Substitutions in a minibinder against a DUF5611 protein

The target is a DUF5611 domain-containing protein from Euryarchaeota: MQEYKLKRGFKPETDRIHECLKEAFPSEIKEEDGKFVTSYGVLSKITVWIEGKKLAVDTESDTSMTDDELILDSNKRFRDFLYAATGYTAKERLKQAKKEVSK

The starting binder has 90 residues: MKKEILKLIKKNDPEGVEKLLKNVKDKDIDEIANILEKNASIDIMKYLAQKYKYFVRNPVSKKDEQVKKVARVLVLKALDKYPDLLEDDD

Backbone model:
Amino acid sequence: MQEYKLKRGFKPETDRIHECLKEAFPSEIKEEDGKFVTSYGVLSKITVWIEGKKLAVDTESDTSMTDDELILDSNKRFRDFLYAATGYTAKERLKQAKKEVSK
Amino acid sequence: MKKEILKLIKKNDPEGVEKLLKNVKDKDIDEIANILEKNASIDIMKYLAQKYKYFVRNPVSKKDEQVKKVARVLVLKALDKYPDLLEDDD
Repeated sequence: MQEYKLKRGFKPETDRIHECLKEAFPSEIKEEDGKFVTSYGVLSKITVWIEGKKLAVDTESDTSMTDDELILDSNKRFRDFLYAATGYTAKERLKQAKKEVSK
Repeated sequence: MKKEILKLIKKNDPEGVEKLLKNVKDKDIDEIANILEKNASIDIMKYLAQKYKYFVRNPVSKKDEQVKKVARVLVLKALDKYPDLLEDDD
């Protein structure tokens, strides 16, 4: 499970996160216990929800996947989701992740 | 090779790690990727992931092919925790 900060102006609202997920992935989205669940390509399960004022995400990946183009596409779509939902770029999110590890 | 990789990880030396990986044997790829996923800094993982992220597209030298193989397995192992290792906007 990962938690992502939301940039100013990116509200921690479930309807907004649902729409971000719909825009990033072509797959059907199920709602389970206040969480949104879908899958795509190498991401065998994508679960997203709001945890306080942060975006919470839990993904499972198919490490036996042999279609490398689909692996790259799946990850690109997920990074697009993170950008739309959080407002932070991949560089900014990696910088935040480095800061958390150094604690 | 395991001991030497851990030393380079402690130094945060991605180029040193890359150089060692050029000589990795196919049978050791999964084990070495595990060591990197569990122990390497985000900087080292990003270096390998970014340099070799198009692992399906361009041919590389025979030695670089071994690094590419490790990087691929590393990315798959780390994808859920660090989806941004493959970022395109840098």

Every structure and outcome here is a computed view of the interface, not a laboratory result. Helix 4 of the binder lies against target L94, A97 and K98 and also reaches D68, E69 and L72. Helix 5 meets target I71, N75 and the strand bearing T59, and the loop after it touches target F78, A90 and R93. Each variant is compared with the reference, the best design so far. Substitutions always belong to the binder.

In the presence of K63E/L79M, predicted binding appears enhanced. In helix 5, M79 keeps the leucine's contact with target N75 and also reaches L43, while position 63 has no lasting contact before or after. Binder K68 gains a salt bridge to target D68. The longer, flexible methionine may fit better, but neither substitution is tested alone. This variant becomes the reference.

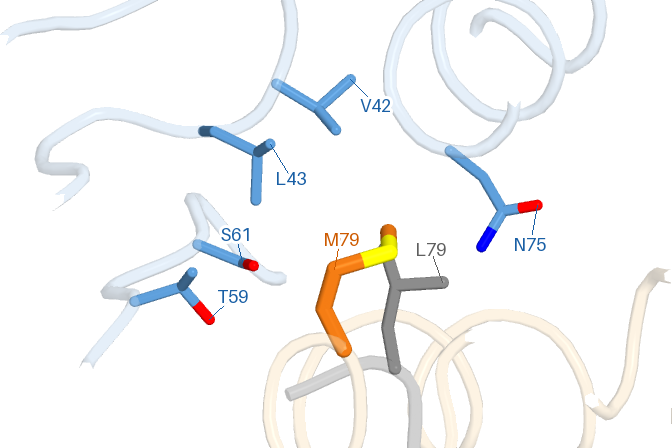
L79M near target L43 and N75, with the old side chain gray, the new one orange and target residues blue. The close-ups each come from a single predicted structure, whose polar contacts are dashed; some don't hold up in repeat predictions, and the text doesn't count them.

The binder with K46I/L76F is expected to bind far less avidly than the reference. I46 rests on target L94 as the lysine did. F76 stays against target V42, T63 and I71 and adds M65, but loses the leucine's backbone hydrogen bond to S61. The ring may be too bulky here, although I46 could share responsibility.

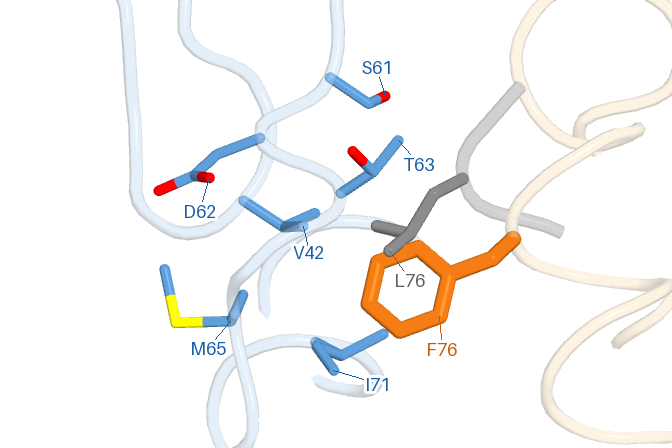
L76F among target V42, S61, T63, M65 and I71.

Engineered into the reference, D43P/P83E greatly loosens modelled binding. Binder position 43 loses its salt bridge to target K98, while E83 keeps the proline's contacts and adds a bridge to target R93. Putting proline into helix 4 may distort it, and removing proline from the loop may make that segment too mobile.

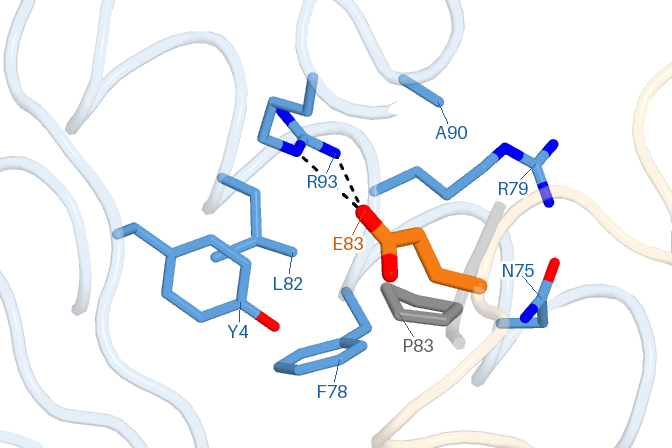
P83E beside target N75, F78, L82 and R93.

Our model suggests that R72P/D80N severely hinders recognition of the target. P72 gives up the arginine's salt bridge to target D68 and its packing against T66 and I71. N80 still hydrogen-bonds to target T59 but no longer to the backbone of M1. Proline may also disrupt helix 5, though the two effects cannot be separated.

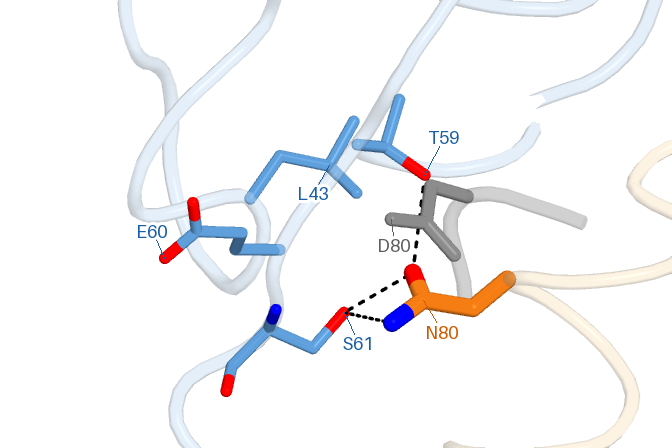
D80N near target T59 and S61, with the old binder laid onto the new pose.

With K68N/K77Q present, predicted binding appears greatly diminished. Both helix 5 positions let go of the target: K68 had paired with target D68, and K77 had grazed target T63. Removing positive charge near an acidic surface is a plausible cause.

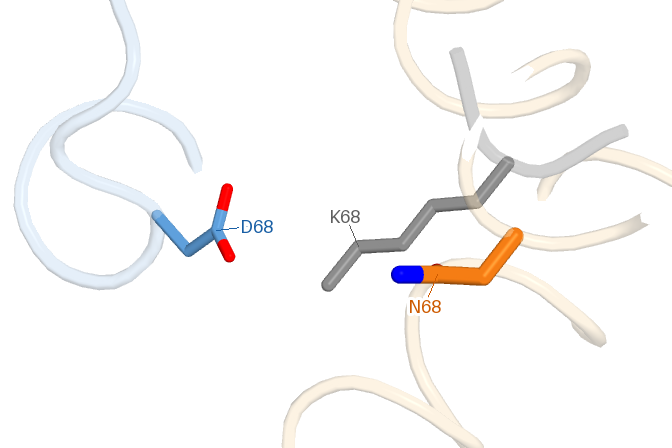
Binder K68N opposite target D68.

The binder with R72W is predicted to bind far less avidly than the reference. Tryptophan lies against target D68 and I71 but cannot form the arginine's salt bridge. A large ring may be awkward beside a carboxylate that needs water or a polar partner.

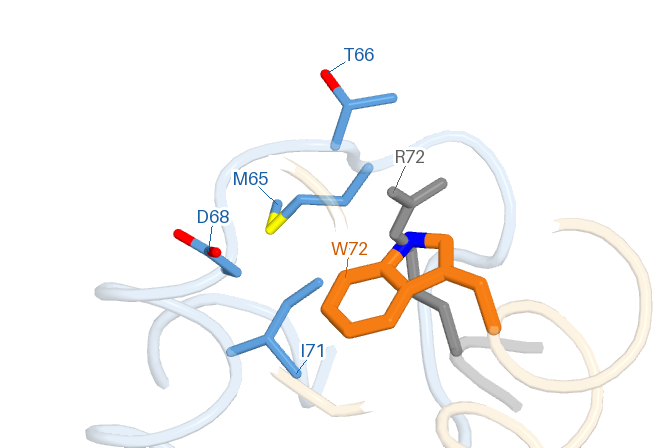
R72W beside target T66, D68 and I71.

Introduced into the reference, D84L tightens computed binding. The loop aspartate had touched target A90, R93 and L94, pairing with the charge of R93, whereas leucine touches only L94. Meanwhile binder Y52 gains a hydrogen bond to target D68 and packing against D68 and I71, so the benefit may be indirect. D84L is carried forward.

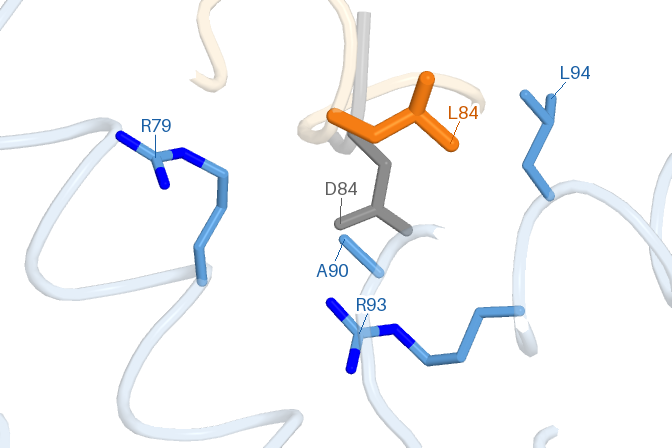
D84L near target A90, R93 and L94.

The model suggests that R72K strongly hinders recognition. Lysine keeps the salt bridge to target D68 and the packing against T66 and I71, and even adds a hydrogen bond to the T66 backbone. These contacts do not explain the loss.

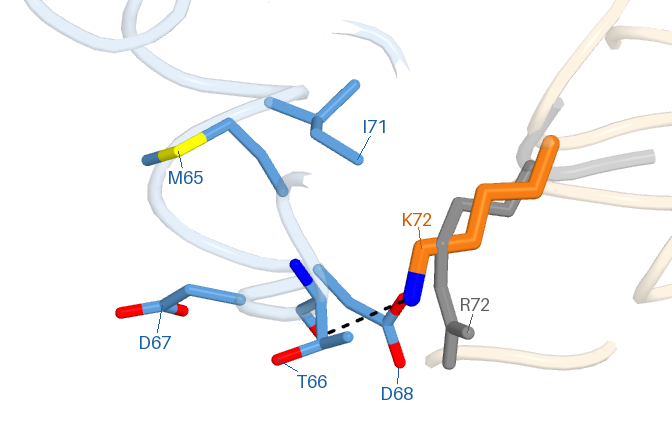
R72K beside target T66, D68 and I71.

In the presence of E18Q/L84D, modelled binding appears enhanced. Position 18, in helix 2, has no stable target contact with either side chain. The restored D84 recovers its bridge to target R93 and its contact with A90, and binder K53, Y82 and P83 gain packing against target L72, A97 and L82, respectively. The pair alone cannot show which substitution matters. The new reference carries E18Q/K63E/L79M.

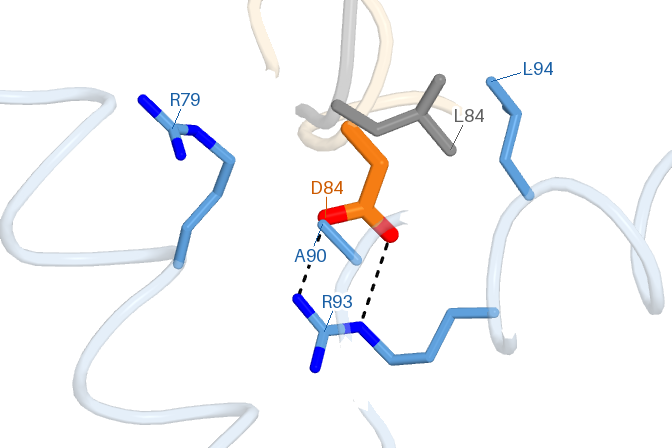
L84D near target A90, R93 and L94.

The binder with Y82W is expected to bind about as avidly as the reference. The larger loop residue extends from target A97 to L94 and V101, but binder I42 loses its own contact with A97. Gain and loss may cancel, and the tyrosine stays.

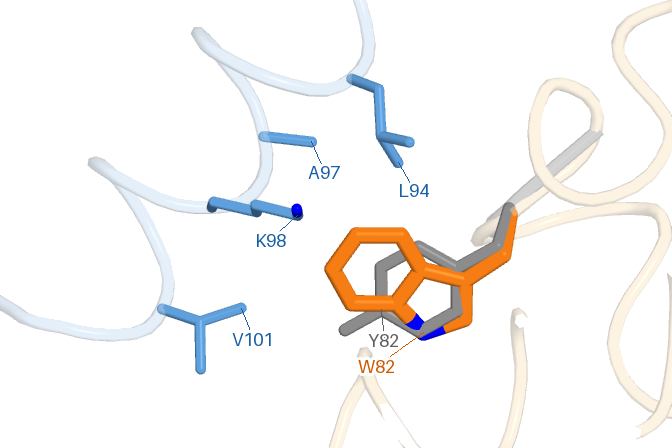
Y82W against target L94, A97 and V101.

Built into the reference, L86G roughly preserves predicted binding. Glycine loses the leucine's packing against target L72 and N75, while binder M79 picks up target V42 and L43. This loop side chain seems dispensable, or its loss is compensated. The reference is unchanged.

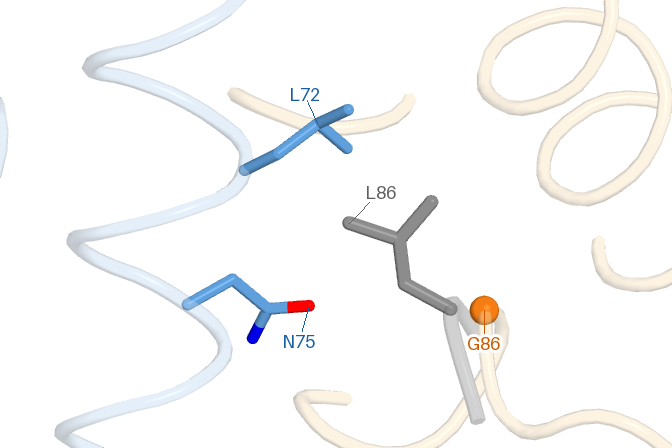
L86G beside target L72 and N75.

Our model suggests that E87K has little effect on recognition, and it is not kept. The loop's salt bridge to target R79 disappears, but lysine still lies against R79 and A90. Exposed ion pairs often contribute little, which may explain the tolerance for charge reversal.

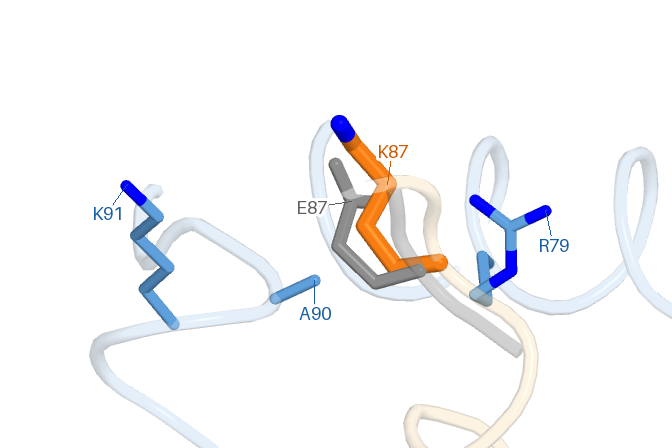
E87K near target R79, A90 and K91.

With R72E/D80E present, computed binding appears diminished. E72 still touches target I71 but now faces D68 with a like charge. E80 keeps hydrogen bonds to the backbone of target M1 and T59 but loses its packing against T59. Repulsion, the longer side chain at 80, or both could be responsible.

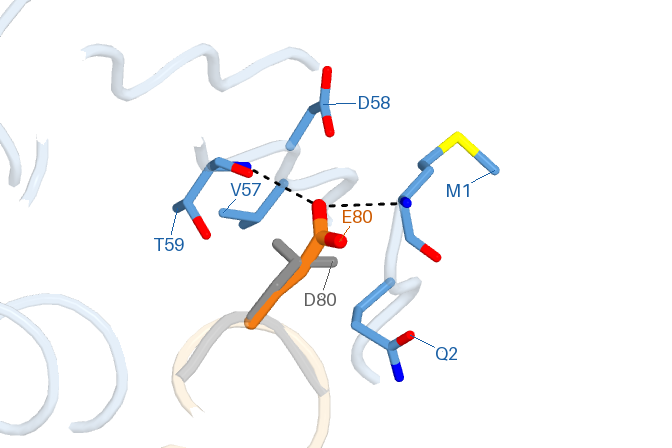
D80E beside target M1, D58 and T59.

The binder with E87R/D89F is predicted to bind about as avidly as the reference, which stands. R87 trades the bridge to target R79 for contact with K91 and stays against A90. Binder D89 had only brushed target K91, and phenylalanine finds no lasting partner. This end of the loop seems permissive.

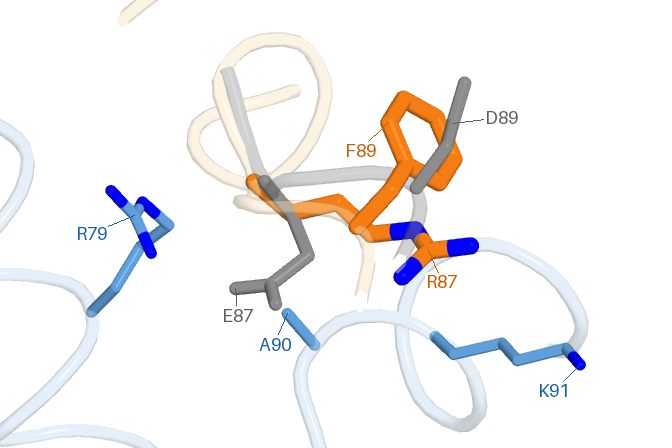
E87R/D89F near target R79, A90 and K91.

Engineered into the present reference, D84L loosens modelled binding. Leucine again keeps only target L94, but this time binder Y52 gains nothing, I42 loses target A97 and K98, and D43 loses its bridge to K98. The same substitution helped earlier, in a sequence differing only at position 18. No direct contact explains that dependence, so the preference for aspartate deserves caution. The reference keeps D84.

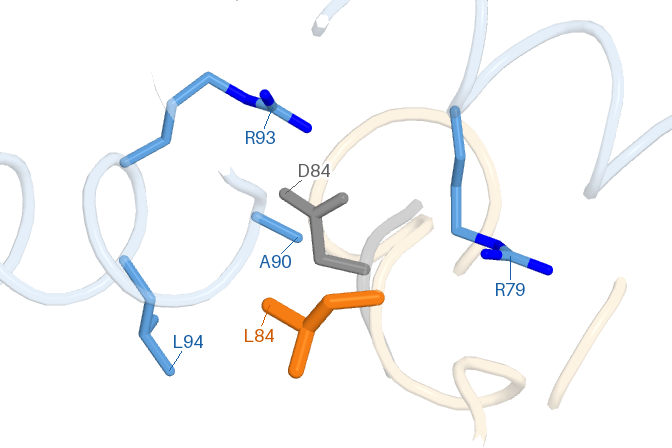
D84L beside target R79, A90, R93 and L94.

The model suggests that P83Q severely hinders recognition. Glutamine keeps the backbone hydrogen bond to target N75 and the packing against F78 and L82, and adds a hydrogen bond to Y4. As with glutamate here, extra contact accompanies a poorer result, which suggests that proline's value lies in restraining the loop.

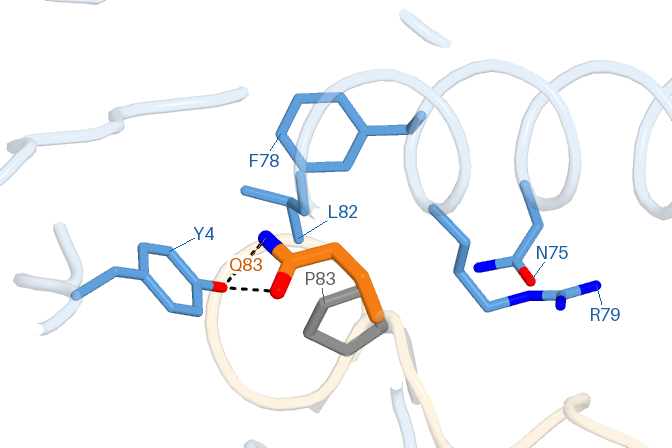
P83Q among target Y4, N75, F78 and L82.

In the presence of R72A, predicted binding appears essentially unaffected, and the reference stays. Alanine loses the bridge to target D68 and the packing against T66 and I71, so these contacts seem unnecessary. The earlier losses involving position 72 may therefore reflect what the new side chains introduce, or the accompanying substitutions, more than the absence of arginine.

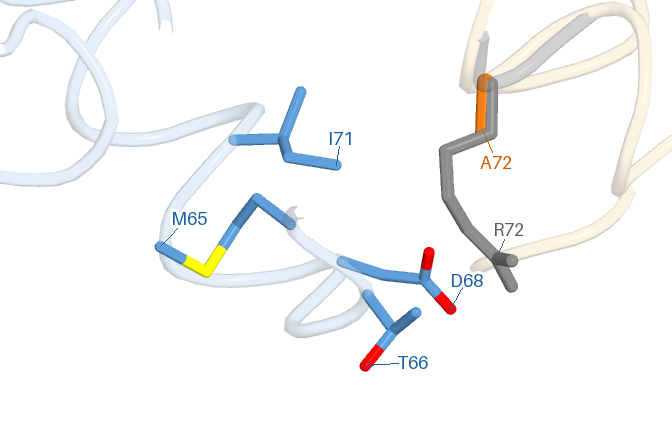
R72A beside target T66, D68 and I71.

The best design overall carries E18Q/K63E/L79M and is predicted to bind far better than the start, with a confidently modelled interface: MKKEILKLIKKNDPEGVQKLLKNVKDKDIDEIANILEKNASIDIMKYLAQKYKYFVRNPVSKEDEQVKKVARVLVLKAMDKYPDLLEDDD

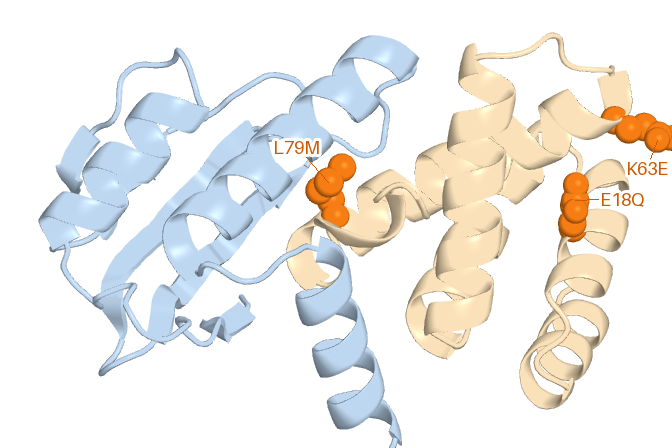
The final complex, with the target pale blue, the binder pale orange and the side chains of E18Q/K63E/L79M as orange spheres.

The predictions favor a binder that lays aliphatic side chains along helix 5, with L76 against target V42, M65 and I71, and M79 against target N75. They favor a short acidic D80 at target T59, and complementary charges from binder K68 and D43 to target D68 and K98, respectively. All of these preferences rest on paired substitutions, as does the support for binder Q18 and E63 away from the contacts. The clearest single requirement is proline at binder 83, against target F78 and L82. Beside it, aspartate at 84 is preferred opposite target R93 in the final sequence, though not in every background.

Binder position 72 accepts arginine or alanine, while 82, 86, 87 and 89 tolerate the replacements tried without gain. The predictions disfavor tryptophan or lysine at 72 and the loss of P83. With less certainty, they also argue against proline in the interface helices, an aromatic ring at 76 and an acidic side chain facing target D68.